A nanobody against a Streptomyces RNA pyrophosphohydrolase

The starting design is a 123-residue nanobody that meets a Streptomyces RNA pyrophosphohydrolase with all three CDR loops and part of its framework.

Target sequence: MTDLLPTAEWLASLPQVVAVGAMLVTDEDGLMLLVKANYGSATWQFPGGMLDLGEYPTVCAERELAEETGLTCQAAGLLAVMWHIPKESTGGRAVVQFLFDGGRVPASTSVRLQTSELSEARWVRMAEAMTLLDAKRGAWLEAALAAQRGESVRLVAR

Starting design: QVQLVESGGGLVQAGGSLRLSCAASESLSSFYAMGWFRQAPGPEREFVATINTKYGSTYYRNSVKGRFTISRDNAKNTVYLQMNNMKPEDTAVYYCAAIRPKGDYENFEFHYWGQGTQVTVSS

The predicted pose of the binder on its target:
Amino acid sequence: MTDLLPTAEWLASLPQVVAVGAMLVTDEDGLMLLVKANYGSATWQFPGGMLDLGEYPTVCAERELAEETGLTCQAAGLLAVMWHIPKESTGGRAVVQFLFDGGRVPASTSVRLQTSELSEARWVRMAEAMTLLDAKRGAWLEAALAAQRGESVRLVAR
Amino acid sequence: QVQLVESGGGLVQAGGSLRLSCAASESLSSFYAMGWFRQAPGPEREFVATINTKYGSTYYRNSVKGRFTISRDNAKNTVYLQMNNMKPEDTAVYYCAAIRPKGDYENFEFHYWGQGTQVTVSS
Repeated sequence: MTDLLPTAEWLASLPQVVAVGAMLVTDEDGLMLLVKANYGSATWQFPGGMLDLGEYPTVCAERELAEETGLTCQAAGLLAVMWHIPKESTGGRAVVQFLFDGGRVPASTSVRLQTSELSEARWVRMAEAMTLLDAKRGAWLEAALAAQRGESVRLVAR
Repeated sequence: QVQLVESGGGLVQAGGSLRLSCAASESLSSFYAMGWFRQAPGPEREFVATINTKYGSTYYRNSVKGRFTISRDNAKNTVYLQMNNMKPEDTAVYYCAAIRPKGDYENFEFHYWGQGTQVTVSS
């Protein structure tokens, strides 16, 4: 008999990564959509959430956007990736976040907020976004906008 | 408001076993994951074990792997930590914690915490 672990035991021994799909949605006036959590530190962030089992990251981003805001936008392309190294607060898991281009919606598009998890949604210009987002997410947004202009997709590390 | 209540802490001899319980004030299905964390004097609070409440997959700190088992009972809205072959270094206040499936910038940061239950392992 080999000294290999059984398949289930071997899989459990591997480092785990939590994956997140998120969406950058802009309107025709150039405003972008942020949402505010109603739990924890009540942080501002892009609409998004954790992947379900078997879910592709683009599908996750589309699903979470619809659940959180009522908007149905197709993920057009990857704009930026953010990596968080494992921490005690993440239960010892690294986290990878994909930010996809959700395209543009009409100005003044209404949002149907998922109030069980969010306290606010807001259409903001870049200057306001940089005041609402922490430095790491601000850098993530800058990388995403650069990718929209045709620059390379960047990995923003923690 | 979410409440998590730990029970089952106490004194145990090295090599012994103890089972912790965490009763949640709402359905476990409203969370992405629950878990156990611990804090000894001086060191930072460290994760011990987590369980995905939808799929049941688990993750353990290496130092407890094979000795501790996290499990759940969805009907009772309760998560358990079975701790076997306990060692003096397992002595800590144990906290139950939970996280919702959100797109927070830390996305996997546990936000709801219990009050803690003391576990002491005598040599």

All structures and binding outcomes here are predictions, untested by experiment. Numbering is sequential along each chain and follows no antibody scheme.

The binder's framework residues Phe47 and Arg61 engage target Glu88, and CDR1 Tyr32 rests on target Met50. In CDR2, Thr50 and Tyr59 meet target Arg93, while Lys54 and Tyr55 hold target Asp52 and Leu53. In CDR3, Lys102 pairs with target Glu68, and Phe108 lies against target Val18, Met50, Thr90 and Val95. Each mutant is compared with the working design, the best so far, and only improvements are carried forward.

1. Y55D/G103A is predicted to make the binder less potent. The mutant removes the CDR2 ring that covers target Leu53, adds a methyl group near target Tyr39 and Gln45, and has no reliable pose. The two effects cannot be separated here.

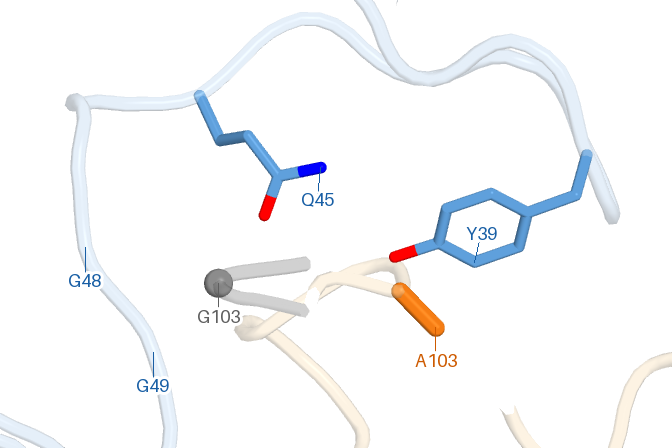
G103A overlaid on the earlier pose near target Tyr39 and Gln45, with the old residue gray, the new orange and the target blue. Throughout, dashed lines are the polar contacts of just the one model drawn; the text follows the consensus of the predictions, so the two can differ.

2. With K54R/H111K, the modelled association seems to hold. Arg54 keeps the salt bridge to target Asp52 but approaches the like-charged target Arg63, and Lys111 gives up the histidine's contact with target Tyr39 and Gly40. The pose shifts, and new hydrogen bonds from binder Tyr55 and Arg100 may offset contacts lost by binder Phe47.

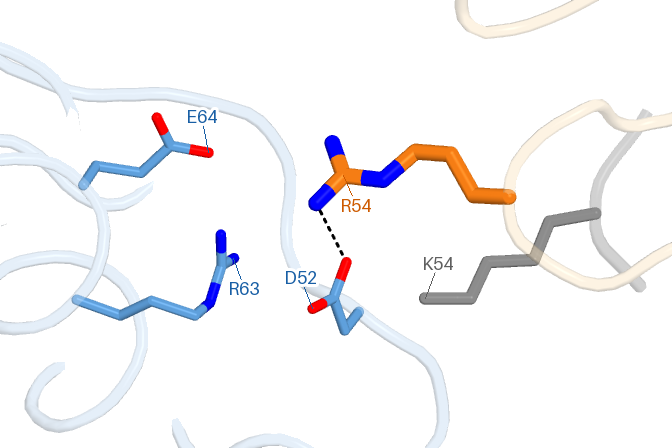
K54R beside target Asp52, Arg63 and Glu64.

3. For T50E/Y59E/K102H/N107Y, the computed verdict is strongly destabilizing. The substitutions replace both CDR2 partners of target Arg93 with acids, remove the lysine paired with target Glu68, and add bulk near target Arg137. No dependable pose emerges to show which matters most.

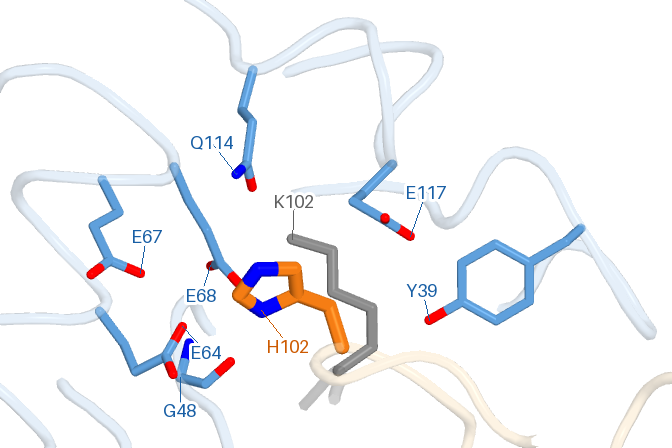
K102H near target Tyr39, Glu68 and Glu117.

4. K102Y is predicted to be affinity-neutral. Tyrosine still lies against target Tyr39 and Glu117 but cannot form the salt bridge to target Glu68, which suggests that this ion pair brings little net benefit.

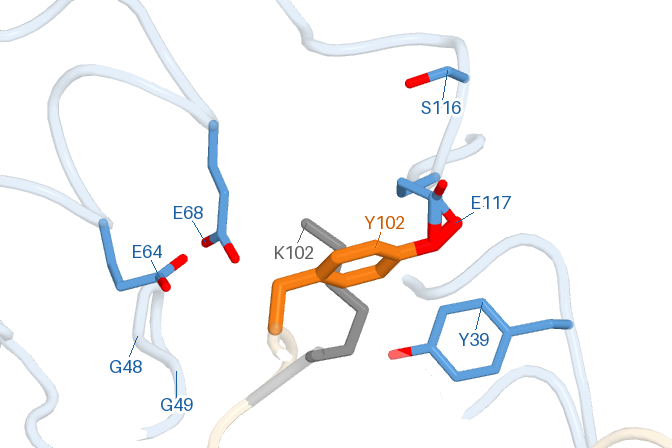
K102Y among target Tyr39, Glu68 and Glu117.

5. G103D seems binding-neutral in the model. Where glycine only grazes the target, aspartate leans on its Tyr39, a contact apparently too modest to matter.

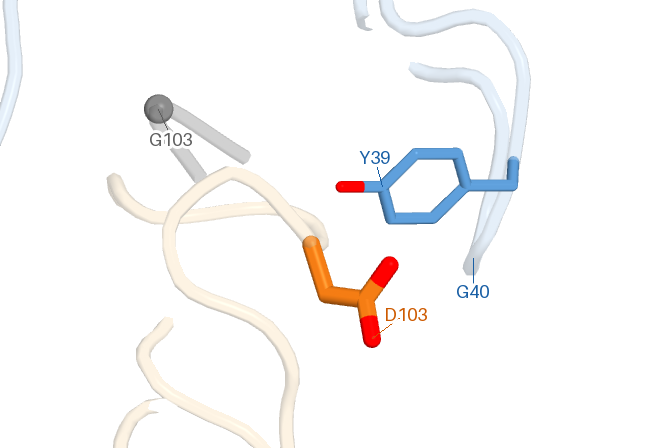
G103D by target Tyr39 and Gly40, with the old binder overlaid on the new pose.

6. Given T50V/Y59N/K102G/Y105F, diminished binding is expected. Valine cannot keep the hydrogen bond from Thr50 to target Arg93, and the binder also loses the Tyr59 ring, the Lys102 side chain and the Tyr105 hydroxyl. Its placement becomes uncertain, and no single substitution can be blamed.

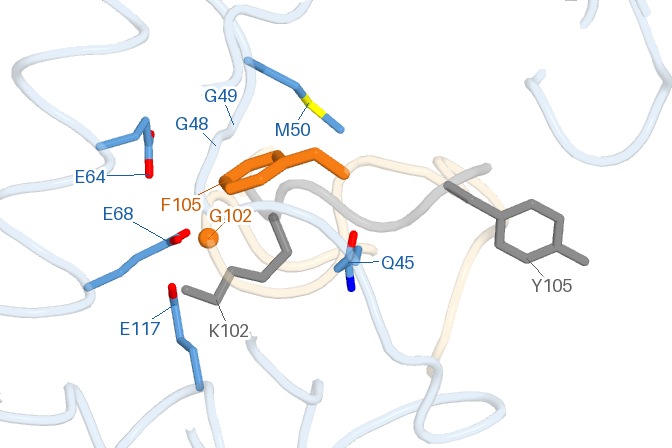
Y105F and K102G overlaid on the earlier pose near target Gln45, Met50 and Glu68.

7. Y55N is predicted to render the binder less potent. Tyr55 both covers target Leu53 and hydrogen-bonds to its backbone, and the mutant finds no convincing pose. Asparagine is probably too short and polar to do both jobs, and loss of the same tyrosine may also explain the first mutant.

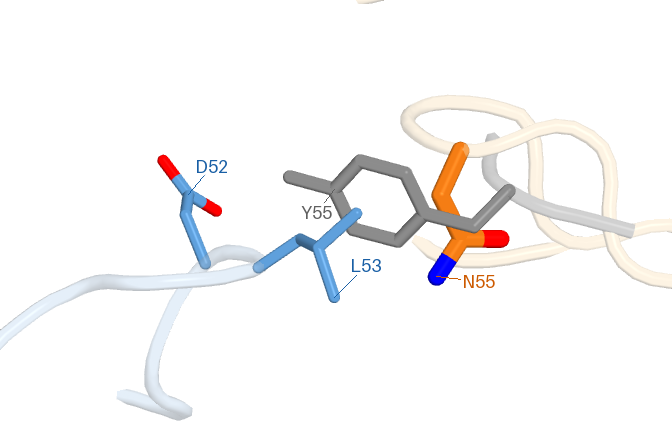
Y55N beside target Asp52 and Leu53.

8. With K54R/Y55D/G103Y/Y105E, the modelled association deteriorates sharply. Binder Tyr55 gives way to an acid near target Asp52, while CDR3 gains a ring at 103 and trades one for a charge at 105. Lost packing and repulsion are plausible causes, but the pose is too uncertain to confirm them.

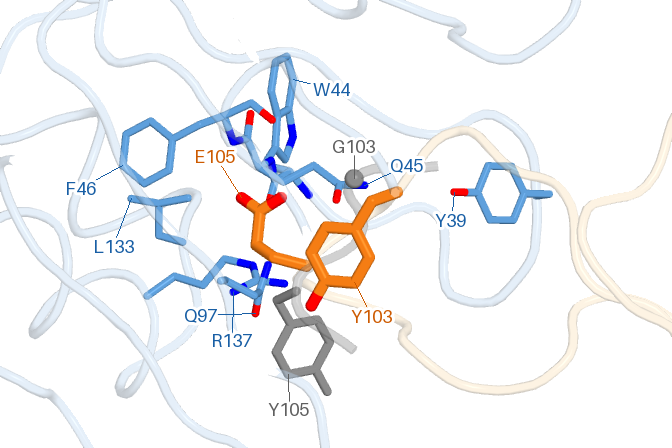
Y105E and G103Y overlaid on the earlier pose near target Tyr39, Gln45 and Arg137.

9. For G103Y, the computed verdict is neutral. Unlike glycine, the tyrosine reaches target Val35, Ala37 and Leu118, and it hydrogen-bonds to target Gln45 and Glu68. However, the pose shifts and binder Phe47 loses contacts around target Glu88 and Gly91, which may cancel the gain.

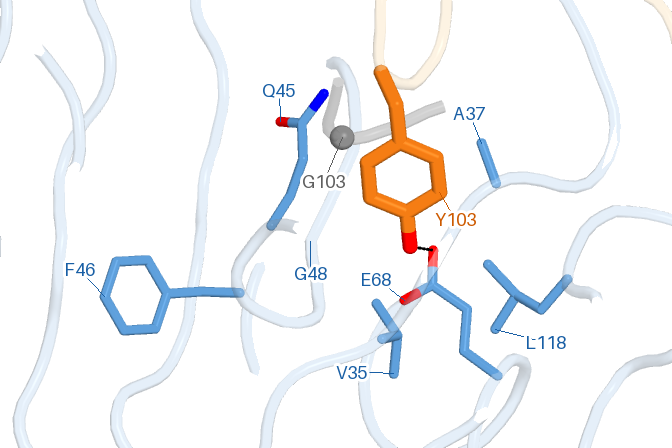
G103Y among target Val35, Ala37, Gln45, Glu68 and Leu118.

10. T50E/Y55I/Y59Q/G103E is predicted to be strongly affinity-reducing. It replaces the CDR2 side chains that hold target Leu53 and Arg93 and adds an acid to CDR3. Without a trustworthy pose, disruption of CDR2 is only a likely explanation.

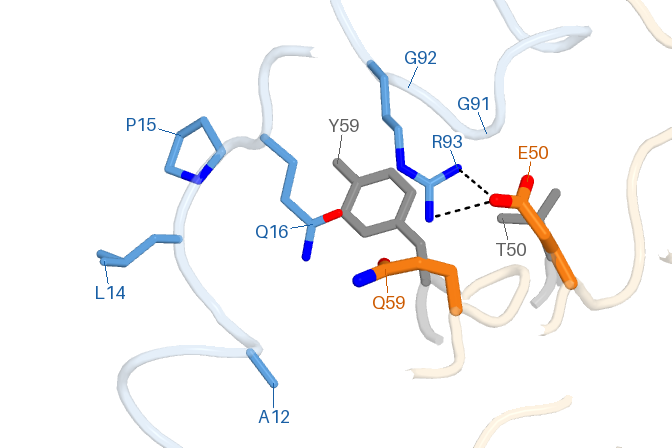
Y59Q and T50E near target Gln16, Gly92 and Arg93.

11. G103A/E106F seems to help binding in the model, and the mutant becomes the working design. Glu106 hardly meets the target, whereas Phe106 nestles among its Met82, His84, Gln97, Lys136, Arg137 and Trp140. The Ala103 backbone hydrogen-bonds to target Tyr39 and Gln45. Burying a ring against aromatic and aliphatic groups is a plausible benefit, although neither substitution is tested alone.

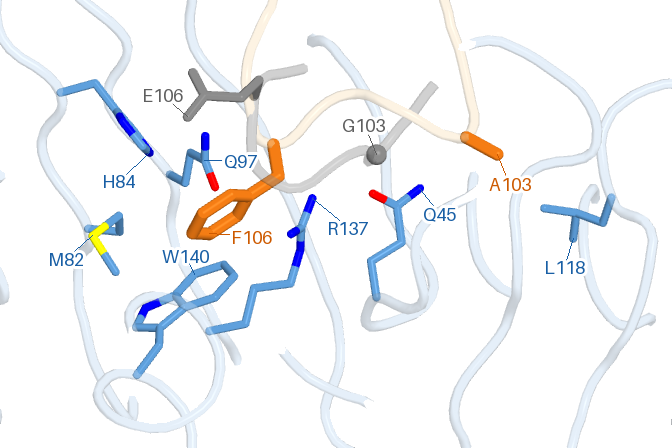
E106F and G103A with target Gln45, Met82, His84, Leu118 and Trp140.

12. Given A33E, improved binding is expected, and the substitution is kept. Ala33 in CDR1 has no lasting contact, but glutamate reaches target Arg93 and forms a salt bridge. The gain probably comes from giving that arginine a countercharge while its CDR2 partners remain.

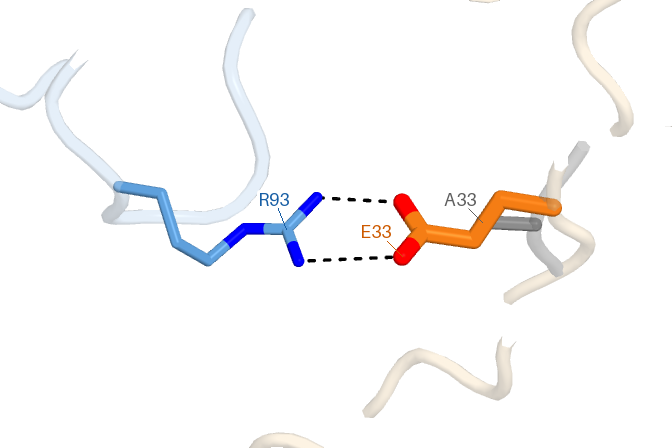
A33E beside target Arg93.

13. K102G is predicted to make the binder far more potent, and it joins the working design. Lys102 by now lies against target Glu64, Glu67 and Glu68, pairing with Glu67. Glycine only brushes this region, but the backbone of binder Ala103 gains hydrogen bonds to target Tyr39 and Glu117. Less bulk or more flexibility may let the loop settle, a freedom tyrosine would not offer. The same substitution appears in mutant 6, where its companions or the earlier loop sequence may have hidden the benefit.

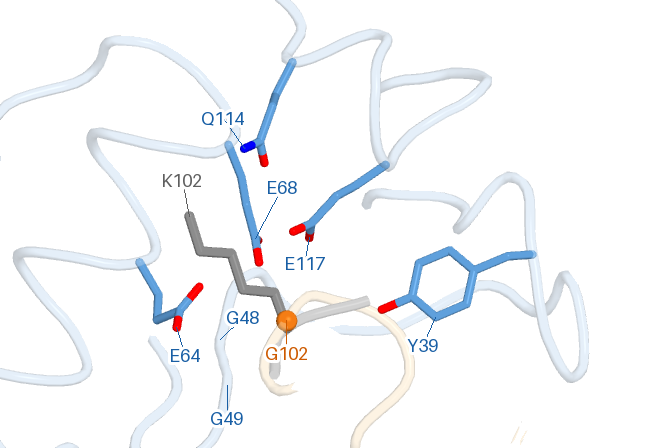
K102G near target Tyr39, Glu64, Glu68 and Glu117.

14. With R100N/N107D, the predicted association seems to hold, and neither substitution is kept. Asp107 turns a glancing contact into salt bridges with target Lys136 and Arg137, while Asn100 loses the arginine's packing against target Tyr39. The effects may cancel, or the ion pairs may barely repay the cost of shedding water.

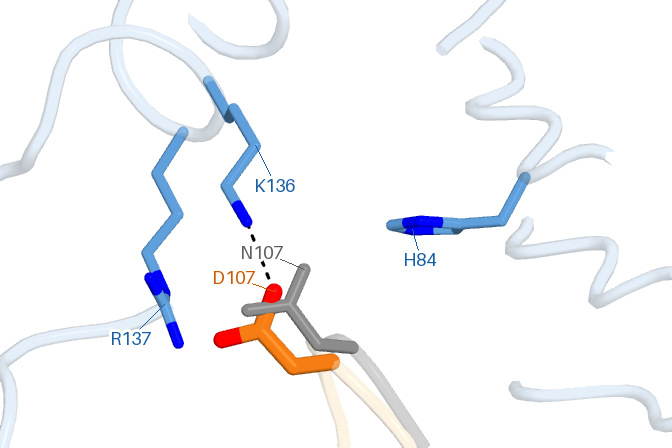
N107D near target His84, Lys136 and Arg137.

15. For Y105V/Y112L, the computed verdict is destabilizing. Tyr105 now fills a pocket lined by target Val20, Gln45, Phe46, Gln97 and Trp140, hydrogen-bonding to the Phe46 backbone. Valine reaches only target Gly49 and Met50. Since binder Tyr112 is peripheral, the vacated pocket is the likelier cause, though it is not isolated.

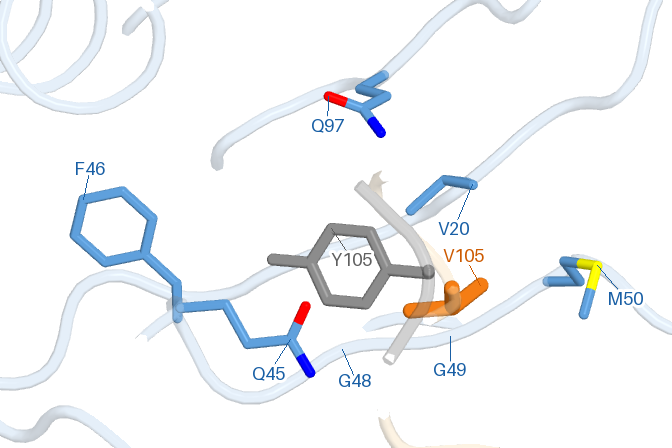
Y105V among target Val20, Phe46, Gly49 and Met50.

16. Y59N/A103S/D104G/F108E is predicted to be affinity-reducing. Glu108 pairs with target Lys87 but leaves the nonpolar patch of target Val18, Met50 and Val95. Gly104 gives up hydrogen bonds to target Ser41, Ser103 leaves target Leu118, and Asn59 no longer lies against target Arg93. The new polar contacts apparently fail to replace these combined losses.

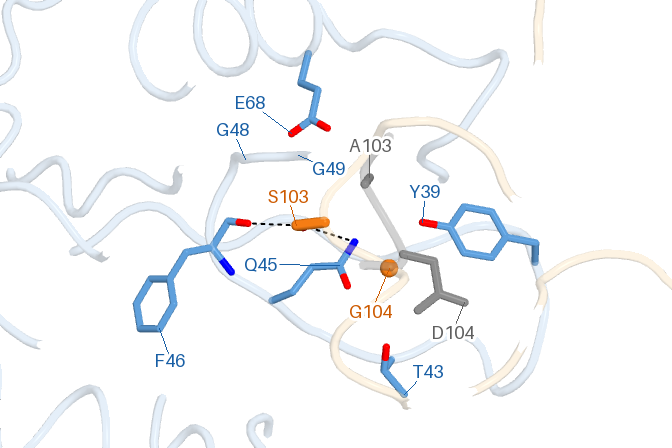
A103S and D104G near target Tyr39, Gln45, Phe46 and Gly48.

17. I99H/R100N/Y105W/H111N seems to help modelled binding, and all four substitutions are carried forward. Trp105 occupies the tyrosine's pocket, extends to target Ala22 and hydrogen-bonds to the backbone of target Gly48. The Asn100 backbone bonds to target Tyr39, while His99 and Asn111 make less contact than their predecessors. A better-filled pocket would fit the valine result, but the credit belongs to the set.

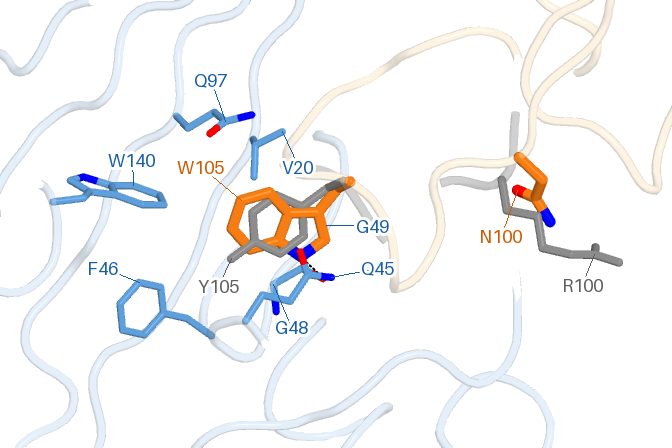
Y105W and R100N with target Val20, Phe46, Gly48 and Trp140.

18. Given F110L, greatly diminished binding is expected. Phe110 rests on target Thr90 and makes a main-chain hydrogen bond with target Ser89, and with leucine no reliable pose remains. These contacts alone do not explain so large a loss; the ring may also support the shape of CDR3.

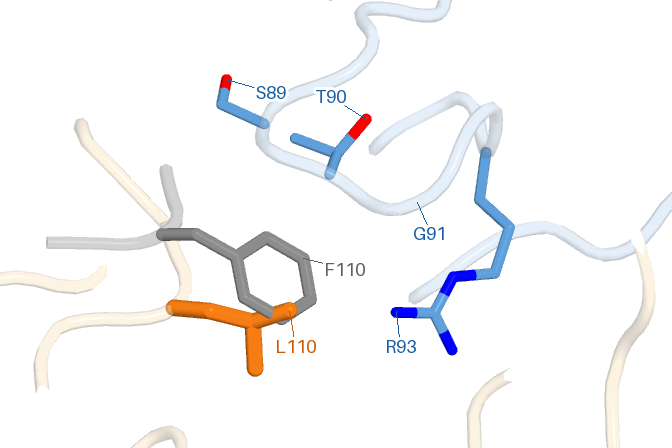
F110L near target Ser89, Thr90 and Arg93.

The best design is mutant 17, which carries A33E/I99H/R100N/K102G/G103A/Y105W/E106F/H111N relative to the start. Its interface is confidently modelled, and its predicted binding is far better than that of the starting design.

Final design: QVQLVESGGGLVQAGGSLRLSCAASESLSSFYEMGWFRQAPGPEREFVATINTKYGSTYYRNSVKGRFTISRDNAKNTVYLQMNNMKPEDTAVYYCAAHNPGADWFNFEFNYWGQGTQVTVSS

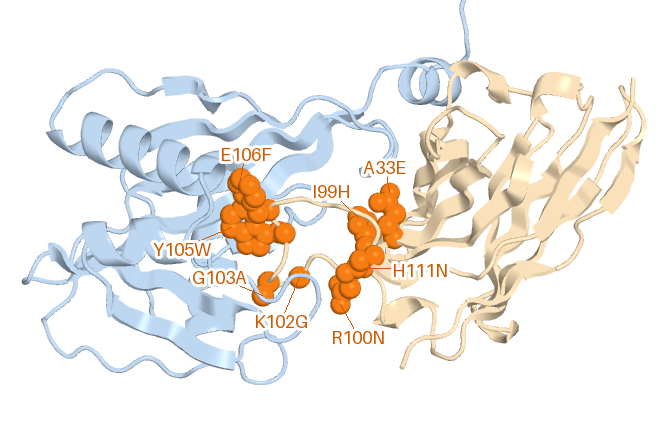
The final complex, with the target pale blue, the binder pale orange and the substituted side chains as orange spheres.

Against this target, the predictions favor a CDR3 with small residues followed by large aromatic ones. Gly102 and Ala103 appear to let the backbone bond to target Tyr39, Gln45 and Glu117, and Asp104 engages target Ser41. Trp105 fills the pocket at target Val20 and Phe46, Phe106 sits by target Met82 and Trp140, Phe108 covers target Val18 and Val95, and Phe110 rests on target Thr90. Outside CDR3, the favored binder has an acid at 33 facing target Arg93 and a tyrosine at 55 over target Leu53. It also retains Thr50, Tyr59 and the framework contacts with target Glu88.

The predictions disfavor asparagine at binder position 55, leucine at 110, and combinations that remove the rings at 55, 59, 105 or 108. Salt bridges alone are a poor guide: modelled binding improves with one added at 33, holds in the mutant that adds them at 107, and improves greatly when glycine replaces the paired lysine at 102.